# Nanobody design against a Methanomethylovorans Fic/DOC protein

The target was a Fic/DOC family protein from Methanomethylovorans, possibly a single domain of it. Its binding site combined two loops with neighboring helical surfaces. All structures and binding effects described here came from computation, and none was measured in a laboratory.

Target sequence: MYIVTADNIKDIHDEVIANSGGSPGVLIIGTLEHISFECNRKQRAFVKAAVALHGVVTMHPFFDGNKRTGLAIAYVILRSHGYELQAEEEDIIDFLLQVACYKVDLKGVEEWFRKSTVRA

Starting nanobody sequence: QVQLQESGGGLVQAGGSLRLSCAASGRTFSKYNMGWFRQAPGKEREFVTAIISNGGSTNYADSVKGRFTISRDNAKNTAYLQMNSLKPEDTAVYYCAGKEVDGGESYDGTVYWGQGTQVTVSS

Numbering runs sequentially along each chain rather than following an antibody scheme. One target loop spanned S23 to I28, and the other carried H60, F63 and D64. Helices contributed the basic K67 and R68 and a hydrophobic patch of I93, L96 and L97.

In the starting model, binder N33, F37, A97, K99 and V111 surrounded target F63. The binder's CDR2 lay along target V26 to I28, and its CDR3 placed Y107 on the helices. Each round was compared with the reference, meaning the best design up to that point.

## Round 1: M34→F/S106→D

Predicted affinity fell with M34→F/S106→D, so the starting design remained the reference. Binder position 34 in CDR1 only grazed target F63 as either methionine or phenylalanine, and position 106 in CDR3 stayed at the fringe of target K67 and L97. Binder N59 gained packing against target L27. These contacts did not explain the decline.

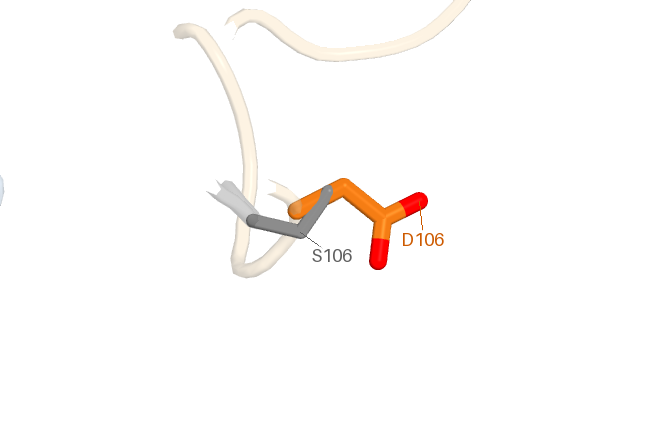
The binder's S106→D replacement, old side chain in gray and new in orange, with no target residue (blue in the close-ups) near enough to be drawn. These views use one predicted model apiece and draw its polar contacts as dashes; the text follows the consensus of the predictions, so the two can differ.

## Round 2: A97→L/V101→G

The CDR3 pair A97→L/V101→G was computed to be strongly unfavorable and was dropped. Binder A97 had rested against target F63, while binder V101 had only brushed target H60. The variant could not be placed reliably on the target. Leucine may have crowded F63, though glycine could also have loosened the binder's loop.

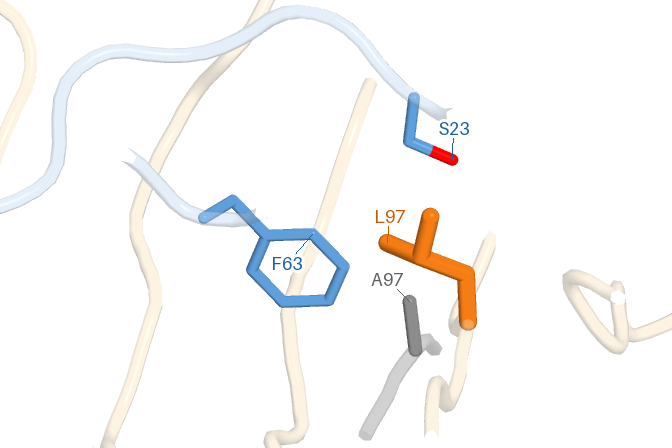
The binder's A97→L replacement with target S23 and F63.

## Round 3: G103→E/Y107→F/D108→N

With G103→E/Y107→F/D108→N, predicted affinity rose, and this variant became the reference. Binder G103 had made no stable contact, whereas E103 formed a salt bridge with target K67. Binder F107 kept the tyrosine's packing against target K67, R68, I93 and L96 and added a backbone hydrogen bond to K67. Binder D108 had been marginal to target D64 and R68, but N108 hydrogen-bonded to R68.

The chemistry was plausible throughout: a carboxylate complemented a lysine, and a ring without a hydroxyl suited the leucine and isoleucine nearby. No single replacement could be credited, however.

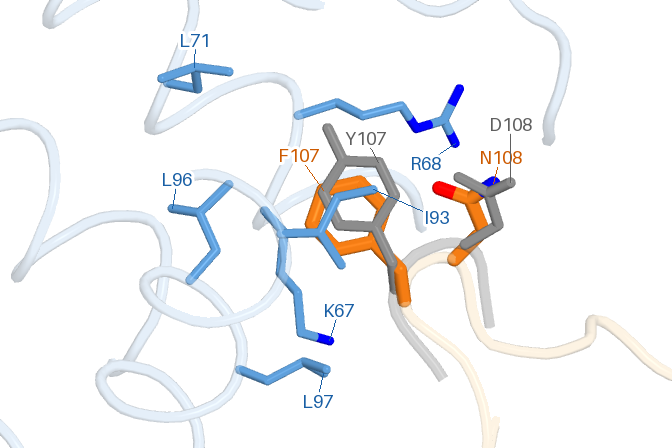
The binder's Y107→F and D108→N replacements among target K67, R68, L71, I93, L96 and L97.

## Round 4: I51→V/A97→L

I51→V/A97→L lowered predicted affinity sharply, leaving the reference unchanged. Binder I51 in CDR2 had hardly reached target L27, and binder A97 had sat against target F63. Again no dependable binding pose emerged. Leucine at binder position 97 had now given this result with two different partners, suggesting too little room beside F63 for a larger side chain.

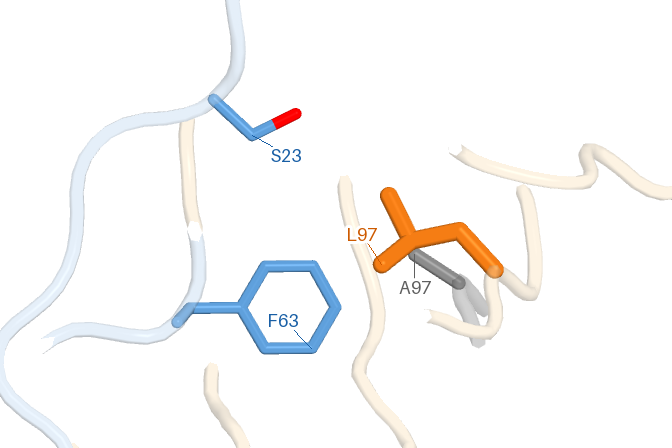
The binder's A97→L replacement beside target S23 and F63.

## Round 5: G35→A/V101→I

G35→A/V101→I was predicted to be helpful, and both replacements were carried forward. Binder G35 in CDR1 had been barely within reach of target F63, while the added methyl group of A35 packed against it. Binder position 101 remained peripheral to target H60. Filling a small gap beside the aromatic ring seemed the likelier explanation, although alanine was not tested alone.

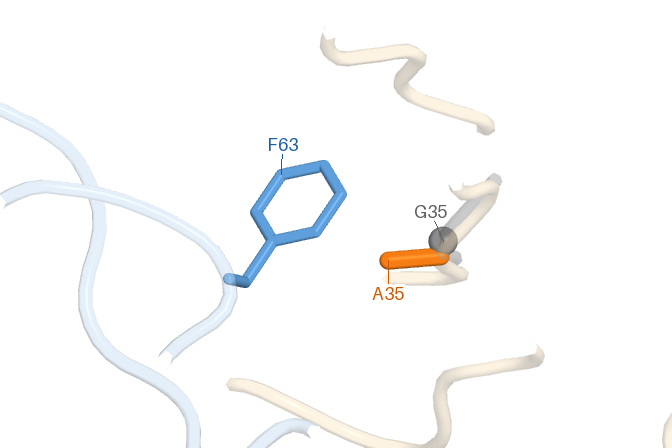
The binder's G35→A replacement next to target F63.

## Round 6: A50→L/I52→Y

Predicted affinity decreased steeply for A50→L/I52→Y, and neither was kept. In the reference, binder A50 skimmed target L27, and binder I52 lay against target L27 and I28. With both CDR2 side chains enlarged, the complex could not be modelled with confidence. The combined bulk probably exceeded the space along this target loop.

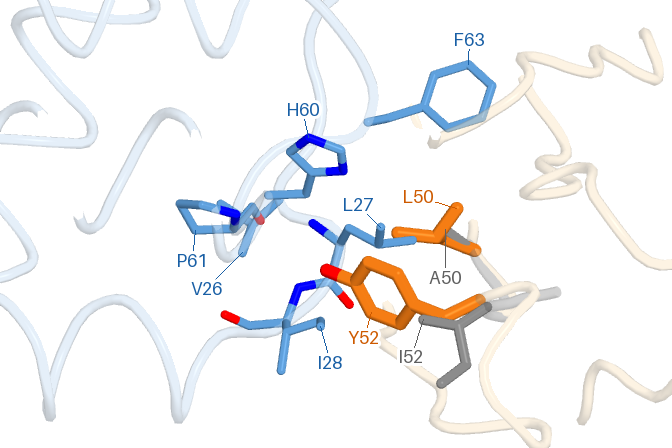
The binder's A50→L and I52→Y replacements laid onto the earlier design's pose, with target V26, L27, I28, H60, P61 and F63.

## Round 7: I52→T/S106→D

I52→T/S106→D increased predicted affinity and gave a new reference. Binder T52 preserved the isoleucine's packing on target L27 and I28, and binder S57 now also met I28. Binder S106 had by this stage made a backbone hydrogen bond to target K67, but D106 only grazed K67 and L97 of the target.

The smaller threonine may have let CDR2 settle closer to the target. Aspartate at 106 had also been part of the unfavorable pair in round 1, so its own effect remained unclear.

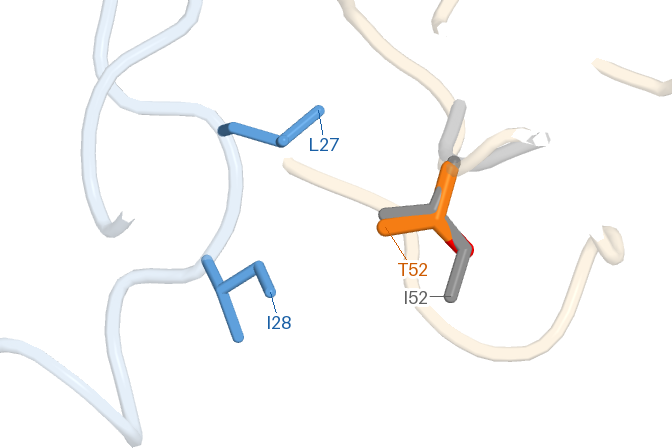
The binder's I52→T replacement against target L27 and I28.

## Round 8: K99→Y/V111→I

K99→Y/V111→I was expected to hurt binding badly and was discarded. Binder K99 had packed on target F63 while forming a salt bridge with target D64, and binder V111 had touched both. The variant had no credible pose. Tyrosine could not supply the positive charge that paired with D64, and both replacements added bulk in what appeared to be a tight space.

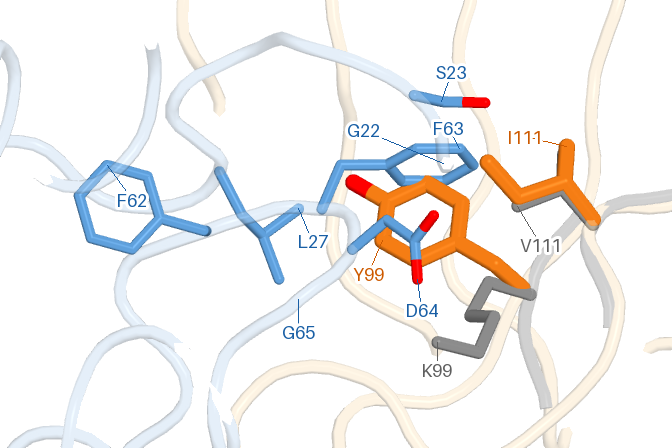
The binder's K99→Y and V111→I replacements laid onto the earlier design's pose, with target G22, S23, L27, F62, F63, D64 and G65.

## Round 9: T52→D/F107→L

A large fall in predicted affinity followed T52→D/F107→L, so the reference stood. Binder D52 still touched target L27 but lost I28. Binder F107 had by now covered target K67, R68, I93, L96 and L97; leucine gave up R68, L97 and the backbone hydrogen bond to K67. A charge beside hydrophobic residues and a smaller footprint on the helices could each have contributed.

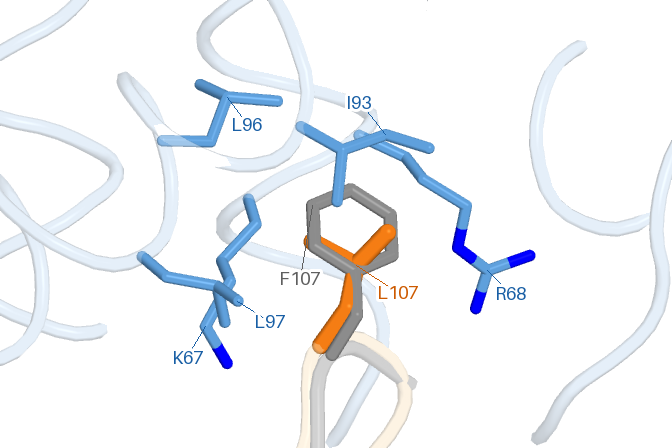
The binder's F107→L replacement with target K67, R68, I93, L96 and L97.

## Round 10: N33→Q/E105→M

N33→Q/E105→M was predicted to be very harmful and was not retained. Binder Q33 packed against target L27 and F63 as asparagine had, and it added a hydrogen bond to the backbone of F63. Binder position 105 stayed at the edge of target L97. The contacts did not account for the loss, a reminder that an extra hydrogen bond need not improve a design.

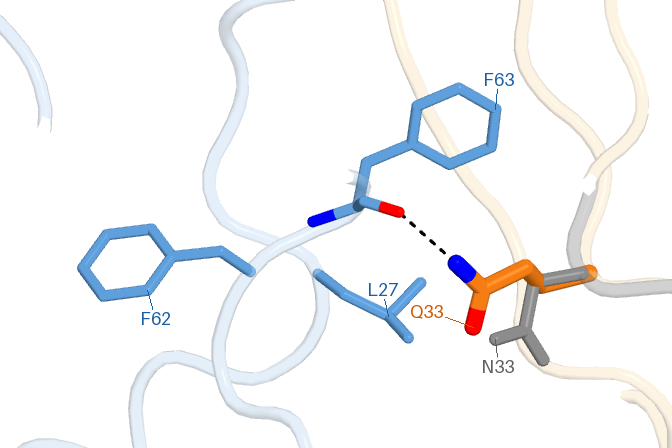
The binder's N33→Q replacement near target L27, F62 and F63.

## Round 11: T52→V/N108→S

For T52→V/N108→S, predicted affinity fell a long way, and the reference was kept. Binder V52 contacted target L27 and I28 just as the similarly shaped threonine had. Binder N108, by then only loosely near target D64 and R68, became a serine with no lasting contact. Binder F107 also lost its backbone hydrogen bond to target K67. Asparagine may have helped position that stretch of CDR3, but a cost from removing the threonine hydroxyl could not be excluded.

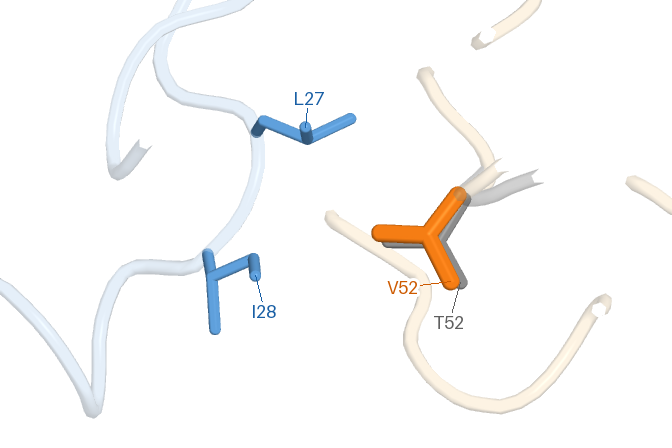
The binder's T52→V replacement beside target L27 and I28.

## Round 12: S57→N/G104→M

S57→N/G104→M was computed to be unfavorable and was set aside. Binder N57 kept the serine's contact with target I28. Binder G104 had skirted target L97 and C101, whereas methionine packed against C101. The added packing left the decline unexplained, although CDR3 might have relied on the backbone freedom of glycine.

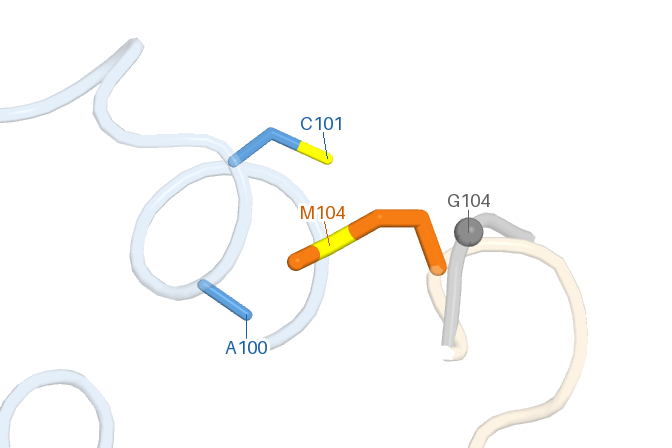
The binder's G104→M replacement with target A100 and C101.

## Round 13: N33→Y/A35→L

Predicted affinity dropped heavily with N33→Y/A35→L, and the pair was rejected. Binder N33 had touched target L27 and F63, and binder A35 had fitted against F63. Enlarging both CDR1 residues left the binding pose uncertain. Together with round 5, this suggested that the gap at position 35 held a methyl group but little more, though the tyrosine could have been responsible.

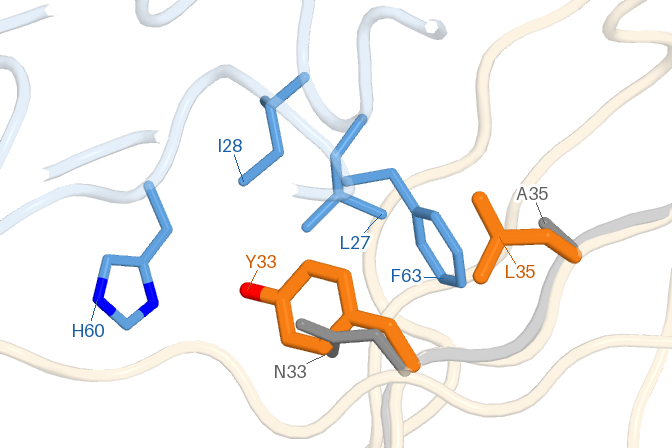
The binder's N33→Y and A35→L replacements laid onto the earlier design's pose, with target L27, I28, H60 and F63.

## Round 14: A50→V/T52→V/K99→R

A50→V/T52→V/K99→R was predicted to be strongly harmful, so the reference again stood. Binder A50 had come to pack on target L27, and valine reached target F63 as well. Binder V52 stayed on target L27 and I28. Binder R99 retained the lysine's F63 contact and D64 salt bridge, adding packing on D64 and a hydrogen bond to the F63 backbone.

Meanwhile, binder N59 lost its packing on target V26. The larger side chains may have shifted the fit despite their extra contacts. Valine at 52, shared with round 11, was another suspect.

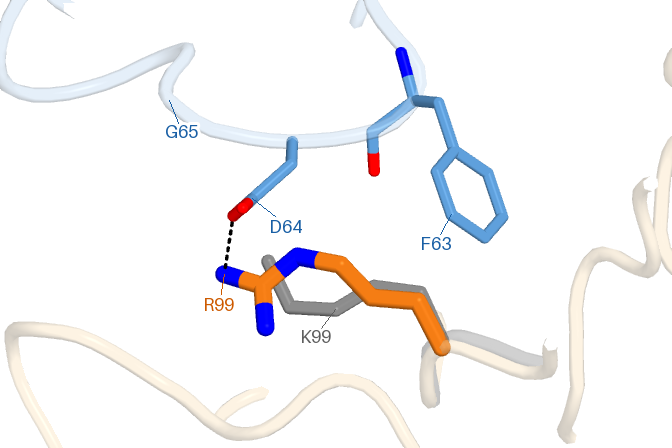
The binder's K99→R replacement with target F63, D64 and G65.

## Round 15: T52→M/N59→Y/F107→E

T52→M/N59→Y/F107→E caused a large decrease in predicted affinity and was not adopted. Binder T52 had rested on target L27 and I28, binder N59 had hydrogen-bonded to the backbone of target V26, and binder F107 had covered the helical patch. No reliable pose remained. The replacements enlarged CDR2, removed its hydrogen-bonding amide and brought a carboxylate toward hydrophobic target residues, any of which could have been disruptive.

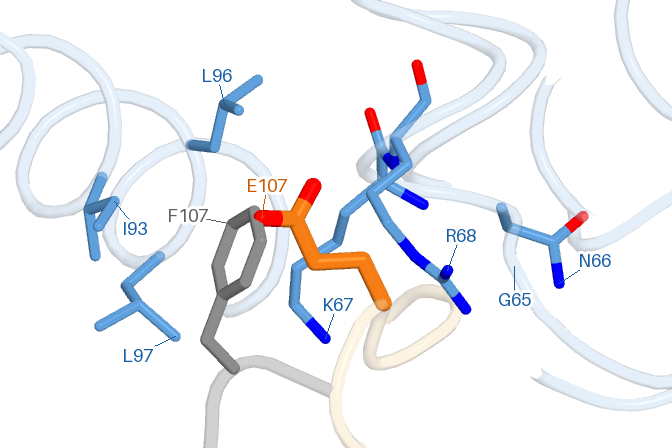
The binder's F107→E replacement laid onto the earlier design's pose, with target G65, N66, K67, R68, I93, L96 and L97.

## The final design and what the target favored

The best design was the round 7 reference, carrying G35→A/I52→T/V101→I/G103→E/S106→D/Y107→F/D108→N. Its predicted affinity was far above that of the starting nanobody, and its interface was modelled with confidence.

Final nanobody sequence: QVQLQESGGGLVQAGGSLRLSCAASGRTFSKYNMAWFRQAPGKEREFVTAITSNGGSTNYADSVKGRFTISRDNAKNTAYLQMNSLKPEDTAVYYCAGKEIDEGEDFNGTVYWGQGTQVTVSS

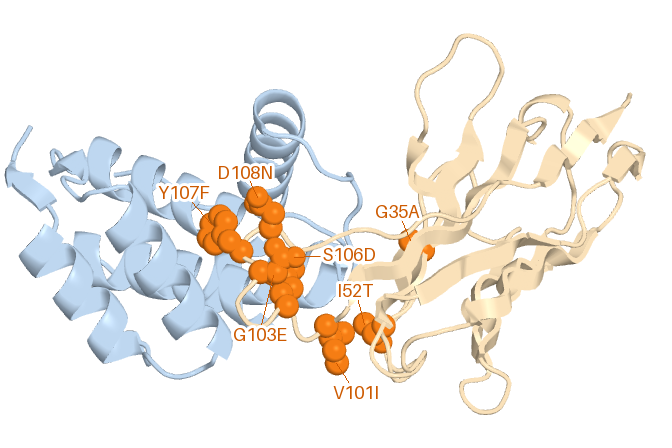
The whole final complex, with the target in pale blue, the binder in pale orange and side chains that differ from the start as orange spheres.

The predictions favored a close fit around target F63, made by binder N33, the small A35 and A97, framework F37, V111 and K99, whose positive charge also paired with target D64. Along the other target loop, they favored compact A50, T52 and S57 against L27 and I28, with binder N59 bonding to the V26 backbone and framework F47 resting on G25. On the helices, they favored an aromatic ring at binder position 107 over target I93, L96 and L97, an acidic E103 facing target K67, and N108 near target R68.

Because replacements were always combined, these preferences remained inferences. The predictions argued against extra bulk around target F63 or L27, acidic side chains at binder positions 52 and 107, and giving up the binder's lysine at 99 or ring at 107.